# Fitting a minibinder to an RNA 2',3'-cyclic phosphodiesterase

How do you hold on to a surface that is greasy in one place and charged right next door? That is the problem posed by this site on an RNA 2',3'-cyclic phosphodiesterase from candidate-phyla bacteria, where leucines and prolines lie among arginines and acidic side chains. Our helical, 93-residue minibinder has to accommodate them all. Every structure and binding effect here is computed, not measured.

Here is the target: MTSRMLFAALTFDARSVARLLTIQHDLPLPRDMFRLIGERMLHLTLAYYGPTQPEREKRILETLTTIRRHQTPQLRVDSVLLLPSRTSPRVVTLGVEATEALTSLNELAQIEASDAFLPHVTLARLTSSALEGHPLRLQPHIRALSTYNIEPFSLYPETVTLFESVRKGDTTYVPITVYPLS

And here is the starting binder: MRRALEEFMEEHPELFEKFEKFFRYYRGDEDFEDFIENFTKEDFKEMKSILKKRASSSGASKRYRERIKNRLKFLDLLEKYLEKLEERERRER

The predicted pose of the binder on its target:
Amino acid sequence: MTSRMLFAALTFDARSVARLLTIQHDLPLPRDMFRLIGERMLHLTLAYYGPTQPEREKRILETLTTIRRHQTPQLRVDSVLLLPSRTSPRVVTLGVEATEALTSLNELAQIEASDAFLPHVTLARLTSSALEGHPLRLQPHIRALSTYNIEPFSLYPETVTLFESVRKGDTTYVPITVYPLS
Amino acid sequence: MRRALEEFMEEHPELFEKFEKFFRYYRGDEDFEDFIENFTKEDFKEMKSILKKRASSSGASKRYRERIKNRLKFLDLLEKYLEKLEERERRER
């Protein structure tokens, strides 16, 4: 095991996290079908690096140290998104506008060019039970989530953090390096 | 679609790596093998629809819209390639 699964993400201030937890609680996410993302794991991914050798990890760290020089973006939440699709969902997320400032941070965080960025904050994952069960059990919840109207609001990023994604039964995110934002 | 994706992975591993990185980001860091097992043509359509909708939002930058346009082209080409693989499999056995 010579590589680590890495990604860089924005984390949020305490008020933003409290707001996210409130929405997570208010959404129709019964626990037999949805596993909620924990308070310490809430984030907005800037760049997914995937399996990373130590040499490439060093380049990532150097790149991330420059991000603090850029203006901290406002993160405007405007929707509930079911990804990858409403017909075959895997995660329930909040969509975030891809503003110029946020797009610039994504571009700075990438080591290799990427053609895609769909900024979002994951609130819940579907369980194996939900995925393996009869589709009619899941459909009313998908409909409720798909028609949920969210009043737009702001999240306030507090850090850029390099995370390792560790699979030990469930996936957990271990902060490797934290870069405070001002 | 799953068999075509598996064959695509075997035949074009470097191009598949680009596809894999996109989908891991798109879905978060969920197990990519679970993704392959459950991926459908409807997922292609919805992914393209979501990307188009987000690129059309009033807050989306011009640079972001151009990047999404390129991603949509990639998804279109990949979808056509996978359809050809499925058609070939039906003819051969």
């Amino acid at each position: 095991m010579t590589s680590r699964m890495l990604f860089a993400a924005l984390t949020f201030d305490a008020r933003s996290v409290a707001r996210l937890l409130t929405i997570q609680h208010d959404l129709p996410l019964p626990r037999d079908m949805f596993r909620l993302i924990g308070e310490r794991m809430l984030h907005l991914t800037l760049a997914y690096y995937g399996p990373t050798q130590p040499e490439r990890e060093k380049r990532i760290l150097e790149t991330l140290t420059t991000i603090r020089r850029h203006q901290t973006p406002q993160l405007r939440v405007d929707s509930v998104l079911l990804l990858p699709s409403r017909t075959s969902p895997r995660v329930v997320t909040l969509g975030v506008e891809a503003t110029e400032a946020l797009t610039s941070l994504n571009e700075l965080a990438q080591i290799e060019a990427s053609d895609a960025f769909l900024p979002h904050v994951t609130l819940a994952r579907l369980t194996s039970s939900a995925l393996e069960g009869h589709p009619l059990r899941l459909q009313p919840h998908i409909r409720a989530l798909s028609t949920y109207n969210i009043e737009p609001f702001s999240l306030y990023p507090e850090t850029v953090t390099l995370f390792e994604s560790v699979r030990k039964g469930d996936t957990t995110y271990v902060p490797i390096t934290v870069y405070p934002l001002s | 679609m799953r068999r075509a994706l598996e064959e695509f992975m075997e035949e074009h591993p470097e191009l598949f790596e680009k596809f894999e990185k996109f989908f891991r980001y798109y879905r978060g860091d969920e197990d990519f093998e679970d993704f392959i097992e459950n991926f459908t043509k409807e997922d292609f359509k919805e992914m393209k629809s979501i990307l188009k909708k987000r690129a059309s939002s009033s807050g989306a930058s011009k640079r972001y819209r151009e990047r999404i346009k390129n991603r949509l082209k990639f998804l279109d080409l990949l979808e056509k390639y996978l359809e050809k693989l499925e058609e070939r499999e039906r003819r051969e056995r």

Swaps are always in the binder, and the contact partners I name belong to the target.

## 1. p.Tyr26Gln

We begin in helix 2, where the binder's Tyr26 rests against Leu83, Pro84 and Leu118 and hydrogen-bonds to the Pro84 backbone.

With glutamine there, we have a better predicted binder, and the swap is carried forward. Gln26 keeps those nonpolar neighbors and makes a backbone hydrogen bond with His120. The binder's Phe23 and Phe35 now reach Pro84, so perhaps the slimmer side chain lets nearby rings settle in.

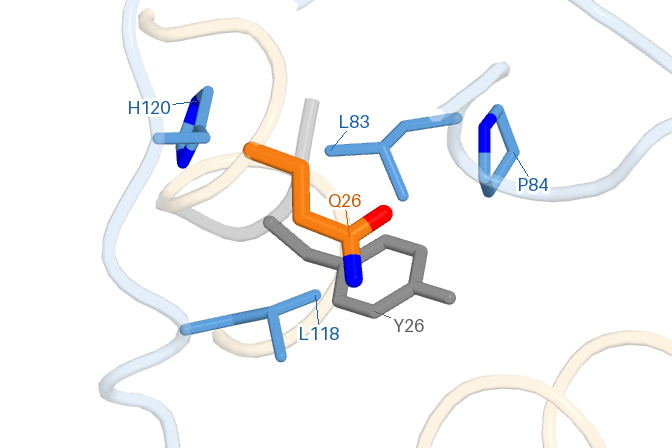
The p.Tyr26Gln swap beside target Leu83, Pro84, Leu118 and His120, with the old side chain gray, the new one orange and target residues blue. Throughout, dashed lines are the polar contacts of just the one model drawn; only those that persist from model to model count as bonds in the text.

## 2. p.Phe23Tyr, p.Glu46Ile, p.Ser57Phe

The binder's Phe23 touches Pro84. Glu46, in helix 4, lies against Ser85 and forms a salt bridge with Arg86, while the loop residue Ser57 hydrogen-bonds to Glu97.

This mutant is expected to reduce affinity sharply. It has no reliably modelled placement on the target. Isoleucine cannot form a salt bridge, nor can phenylalanine replace serine's hydroxyl, but we cannot single out a culprit.

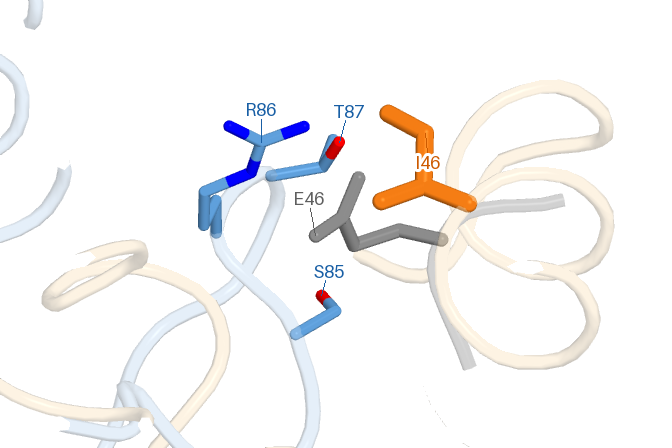
The p.Glu46Ile swap, overlaid on the earlier design's pose, with target Ser85, Arg86 and Thr87.

## 3. p.Glu46Arg, p.Gly59Ser

Again we change Arg86's partner, Glu46, this time together with Gly59, a binder loop residue that skims Glu97, Ala98 and Thr99.

The pair is predicted to be strongly deleterious, and again the docking is too uncertain to read. Arginine facing arginine suggests repulsion, although losing glycine's flexibility could also matter.

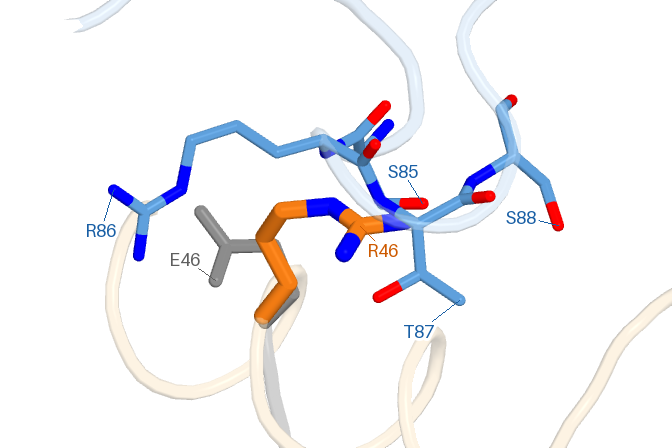
The p.Glu46Arg swap, superimposed on the earlier design's pose, near target Ser85, Arg86 and Ser88.

## 4. p.Arg27Met, p.Asp29Glu, p.Phe35Asn

The binder's Arg27 sits close to the like charges of Arg90 and Arg125, with a backbone hydrogen bond to the latter. In helix 3, Asp29 hydrogen-bonds with Ser165 and Arg167, and Phe35 touches Pro84, Ser88 and Arg90.

Together, the swaps are predicted to be neutral. Met27 lies against Pro84 and Arg90, and Glu29 keeps Ser165 while reaching Tyr48, but Asn35 has no lasting partner. Relieved repulsion may offset the lost aromatic contact.

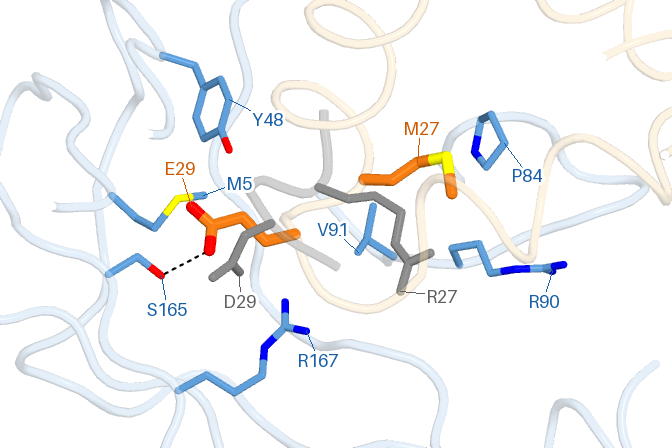
The p.Arg27Met and p.Asp29Glu swaps among target Tyr48, Pro84, Arg90 and Ser165.

## 5. p.Arg27Tyr, p.Asp29Glu, p.Phe35His

Take the same positions: Arg27 beside the target's arginines, Asp29 at Ser165, and Phe35 against Pro84.

Expected affinity hardly moves. Tyr27 meets Leu83 and Pro84, Glu29 pairs with Arg125 and hydrogen-bonds to Tyr173, and His35 hydrogen-bonds to Arg90. Meanwhile, the binder's Phe23 leaves Pro84 and its Asp34 loses a salt bridge to Arg90, so gains and losses plausibly cancel.

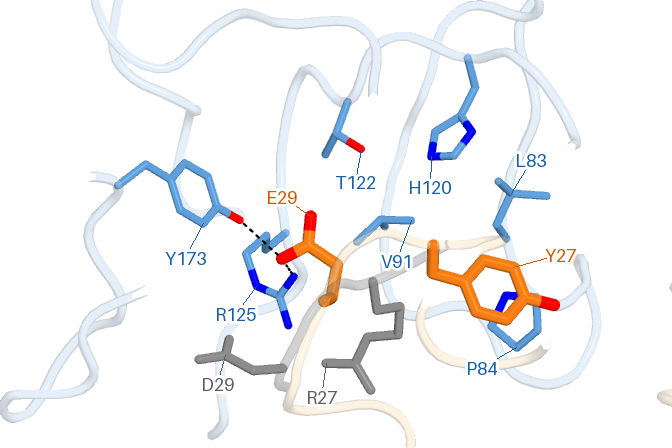
The p.Arg27Tyr and p.Asp29Glu swaps with target Leu83, Pro84, Arg125 and Tyr173.

## 6. p.Ser61Leu

Now to the loop before helix 5, where the binder's Ser61 makes a backbone-to-backbone hydrogen bond with Ala98 and touches Glu100.

Leucine gives a far poorer predicted binder. It contacts Glu100 and Thr103, but the Ala98 bond disappears, as does the salt bridge from the binder's Arg63 to Glu100. The likely explanation is that extra bulk displaces a closely fitted loop.

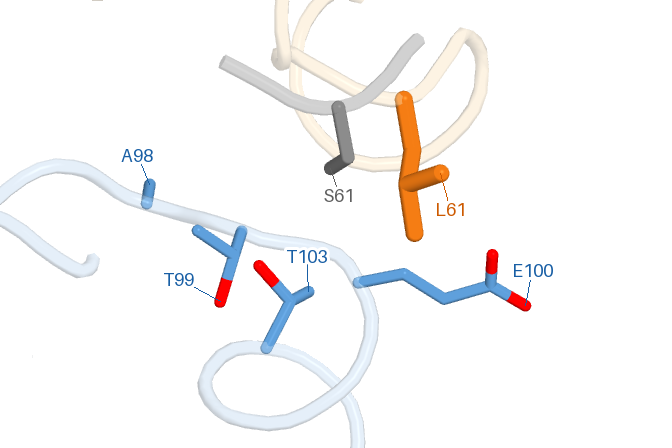
The p.Ser61Leu swap beside target Ala98, Glu100 and Thr103.

## 7. p.Gly59Arg, p.Ser61Val, p.Arg67His

Here the binder loses Gly59, near Glu97, and Ser61, bonded to Ala98. It also loses Arg67 in helix 5, which bridges to Glu107 and Asp115 and hydrogen-bonds to Asn106 and the Ser114 backbone.

We expect these swaps to reduce affinity. Arg59 gains a salt bridge with Glu97 but approaches Arg76, Val61 lacks the Ala98 bond, and His67 merely touches Glu107. Histidine is shorter and mostly uncharged, so it is probably a weak substitute, though the blame may be shared.

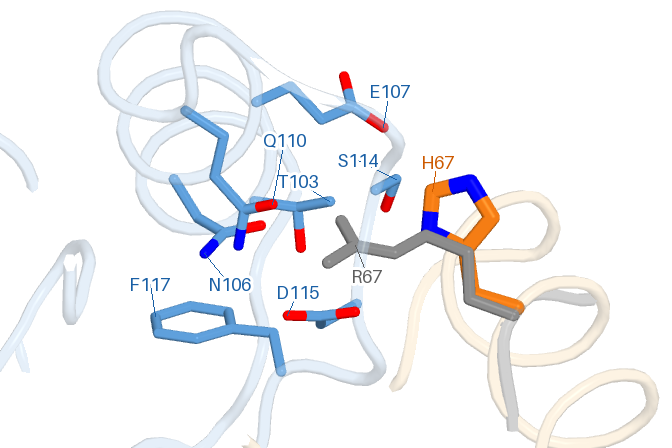
The p.Arg67His swap with target Asn106, Glu107, Ser114 and Asp115.

## 8. p.Arg24Lys, p.Asp34Lys, p.Ser49Arg

The binder's Arg24 leans on Tyr48, Asp34 forms a salt bridge with Arg90, and Ser49, in helix 4, has no consistent partner.

This combination is predicted to be beneficial, and all three swaps stay. Lys24 still meets Tyr48, Lys34 gives up the salt bridge, and Arg49 approaches the like charge of Arg86. Hydrogen bonds appear from the binder's Gly28 backbone to Tyr48 and from its Asp43 to Thr87, but the contacts do not really explain the gain.

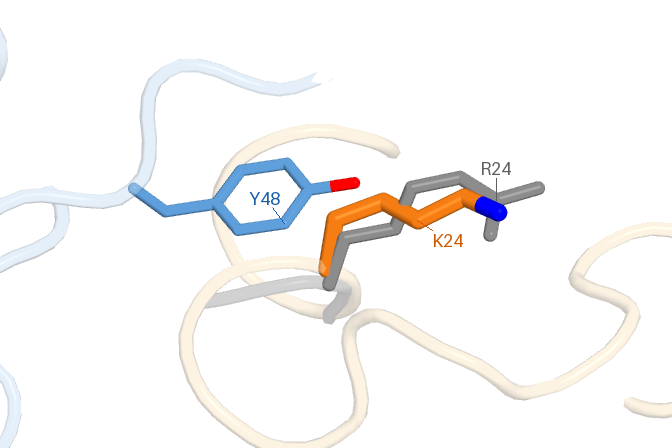
The p.Arg24Lys swap beside target Tyr48.

## 9. p.Arg54Gln

Arg54, in the binder's helix 4, is a busy residue. It pairs with Asp78, hydrogen-bonds to Ser79 and the Val96 backbone, and lies along Leu81, Gly95 and Leu118.

The glutamine mutant is a poorer predicted binder. Gln54 keeps the Val96 bond and touches Ala98 and Leu118, but loses Asp78 and Ser79. This spot appears to need arginine's reach and charge.

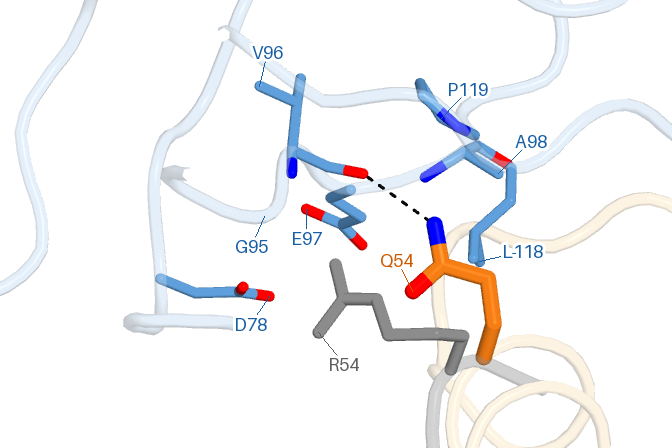
The p.Arg54Gln swap among target Asp78, Val96, Ala98 and Leu118.

## 10. p.Asn38Tyr, p.Ser58Asp

Asn38, in the binder's helix 3, has no regular contact, and Ser58, in the loop, only grazes Glu97.

These swaps are expected to reduce affinity greatly. Tyr38 just brushes Ser88, Leu131 and Glu132, while Asp58 remains at the edge of Glu97. Repulsion between the acids is conceivable, but such faint contacts leave the size of the loss unexplained.

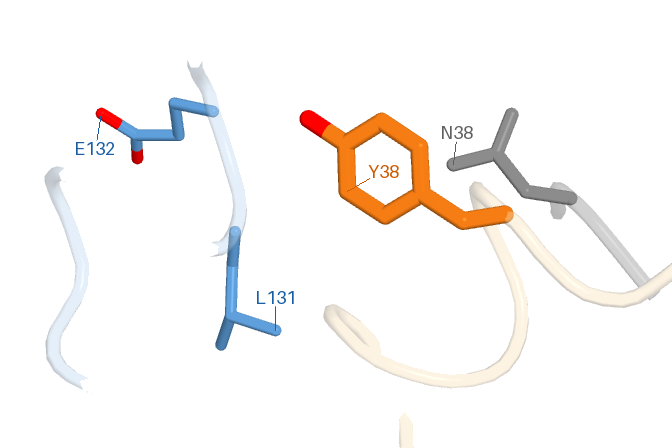
The p.Asn38Tyr swap near target Leu131 and Glu132.

## 11. p.Phe22Leu, p.Arg27Ile

Back in helix 2, the binder's Phe22 touches Asp115 and Ala116. Arg27 lies against Arg90 and Val91, close to the positive Arg125.

The pair is expected to enhance affinity, and this mutant becomes the best design so far. Leu22 retains Ala116, while Ile27 contacts Pro84, Arg90 and Val91 and makes a backbone hydrogen bond with Arg125. An uncharged side chain plausibly suits this spot. Still, methionine and tyrosine here came in neutral mutants, and Leu22 may deserve credit too.

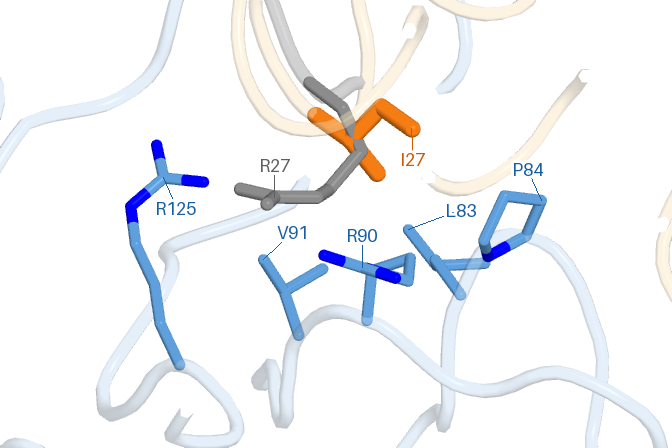
The p.Arg27Ile swap among target Pro84, Arg90, Val91 and Arg125.

## 12. p.Ser58Ala

We return to the binder's Ser58, with its glancing contact to Glu97.

Alanine is predicted to be neutral, and we keep serine. Ala58 sits just as lightly against Glu97, suggesting that the hydroxyl contributes little.

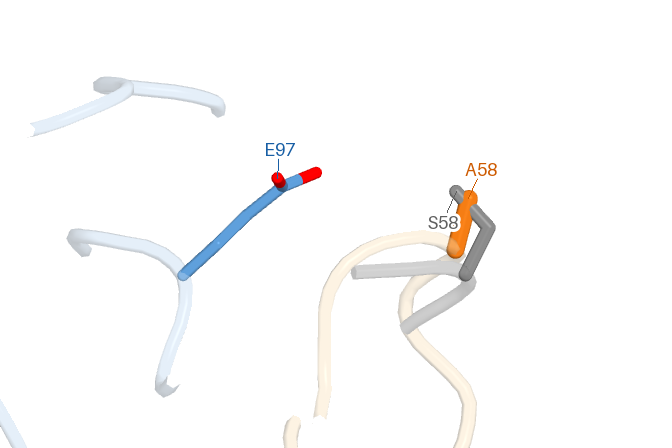
The p.Ser58Ala swap next to target Glu97.

## 13. p.Ser61Leu

In the best design so far, Ser61 still bonds to the Ala98 backbone and touches Glu100.

Once more, leucine makes a poorer predicted binder, though less dramatically. It reaches Thr99, Glu100 and Thr103 while losing the Ala98 bond. As with valine, a larger side chain seems to hold the backbones apart.

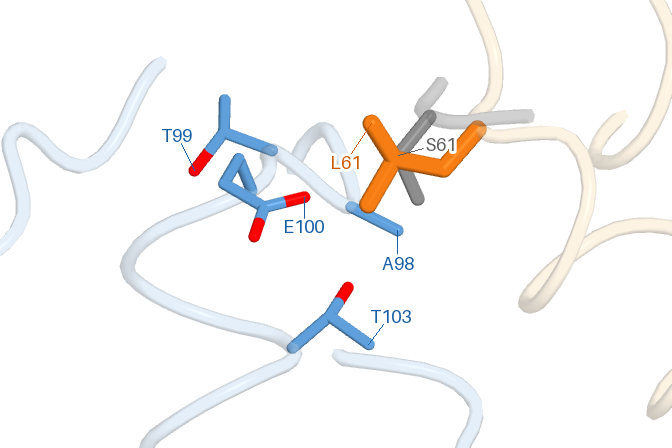
The p.Ser61Leu swap with target Ala98, Thr99, Glu100 and Thr103.

## 14. p.Glu46Asp

What if we shorten the binder's Glu46, which touches Ser85 and pairs with Arg86?

Predicted affinity is essentially unchanged, so glutamate stays. Asp46 preserves the salt bridge and adds a hydrogen bond to the Arg86 backbone. Set beside the isoleucine and arginine mutants, this hints that charge matters more than length.

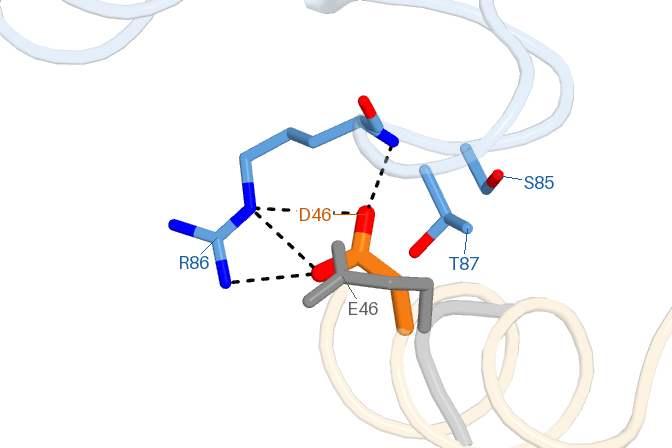
The p.Glu46Asp swap beside target Ser85, Arg86 and Thr87.

## 15. p.Lys53Asn, p.Ser58Ala, p.Lys84Thr

The binder's Lys53 and Lys84, in helices 4 and 5, have no stable target contacts, and Ser58 skims Glu97.

The set is predicted to be neutral and is not kept. Asn53 and Thr84 find no partners, and Ala58 stays peripheral, which probably explains the indifference.

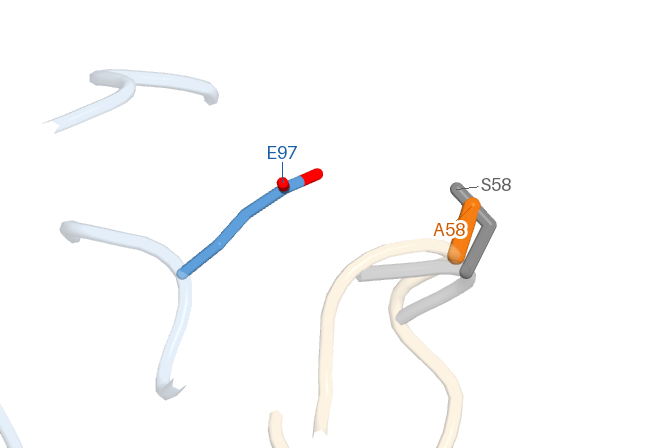
The p.Ser58Ala swap alongside target Glu97.

## What this target wants

The best design overall is mutant 11, carrying p.Phe22Leu, p.Arg24Lys, p.Tyr26Gln, p.Arg27Ile, p.Asp34Lys and p.Ser49Arg. It is a far better predicted binder than the start, with a confidently modelled interface.

Its sequence is: MRRALEEFMEEHPELFEKFEKLFKYQIGDEDFEKFIENFTKEDFKEMKRILKKRASSSGASKRYRERIKNRLKFLDLLEKYLEKLEERERRER

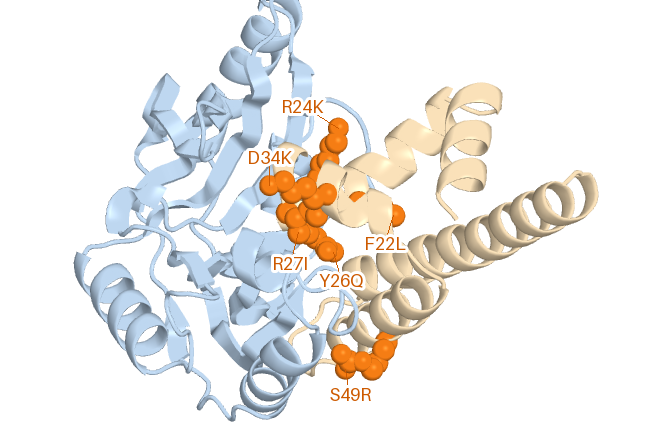
The final complex, with the target pale blue, the binder pale orange and side chains that differ from the start as orange spheres.

The predictions favor a largely nonpolar center. The binder's Phe23, Ile27 and Phe35 gather around the target's Pro84, with glutamine preferred over tyrosine at 26. The binder's Tyr25 and Tyr64, never swapped, combine ring contacts with hydrogen bonds to the target's backbone at Leu118 and Phe117, respectively.

Around that center, they favor arginine at binder position 54 for Asp78 and a small serine at 61 beside Ala98. Less directly, they support an acid at 46 for Arg86 and arginine at 67 for Glu107. Position 58 tolerates serine or alanine. The predictions argue against adding bulk at 61, removing the charge at 46 or 54, and trading an established polar network for extra nonpolar contact.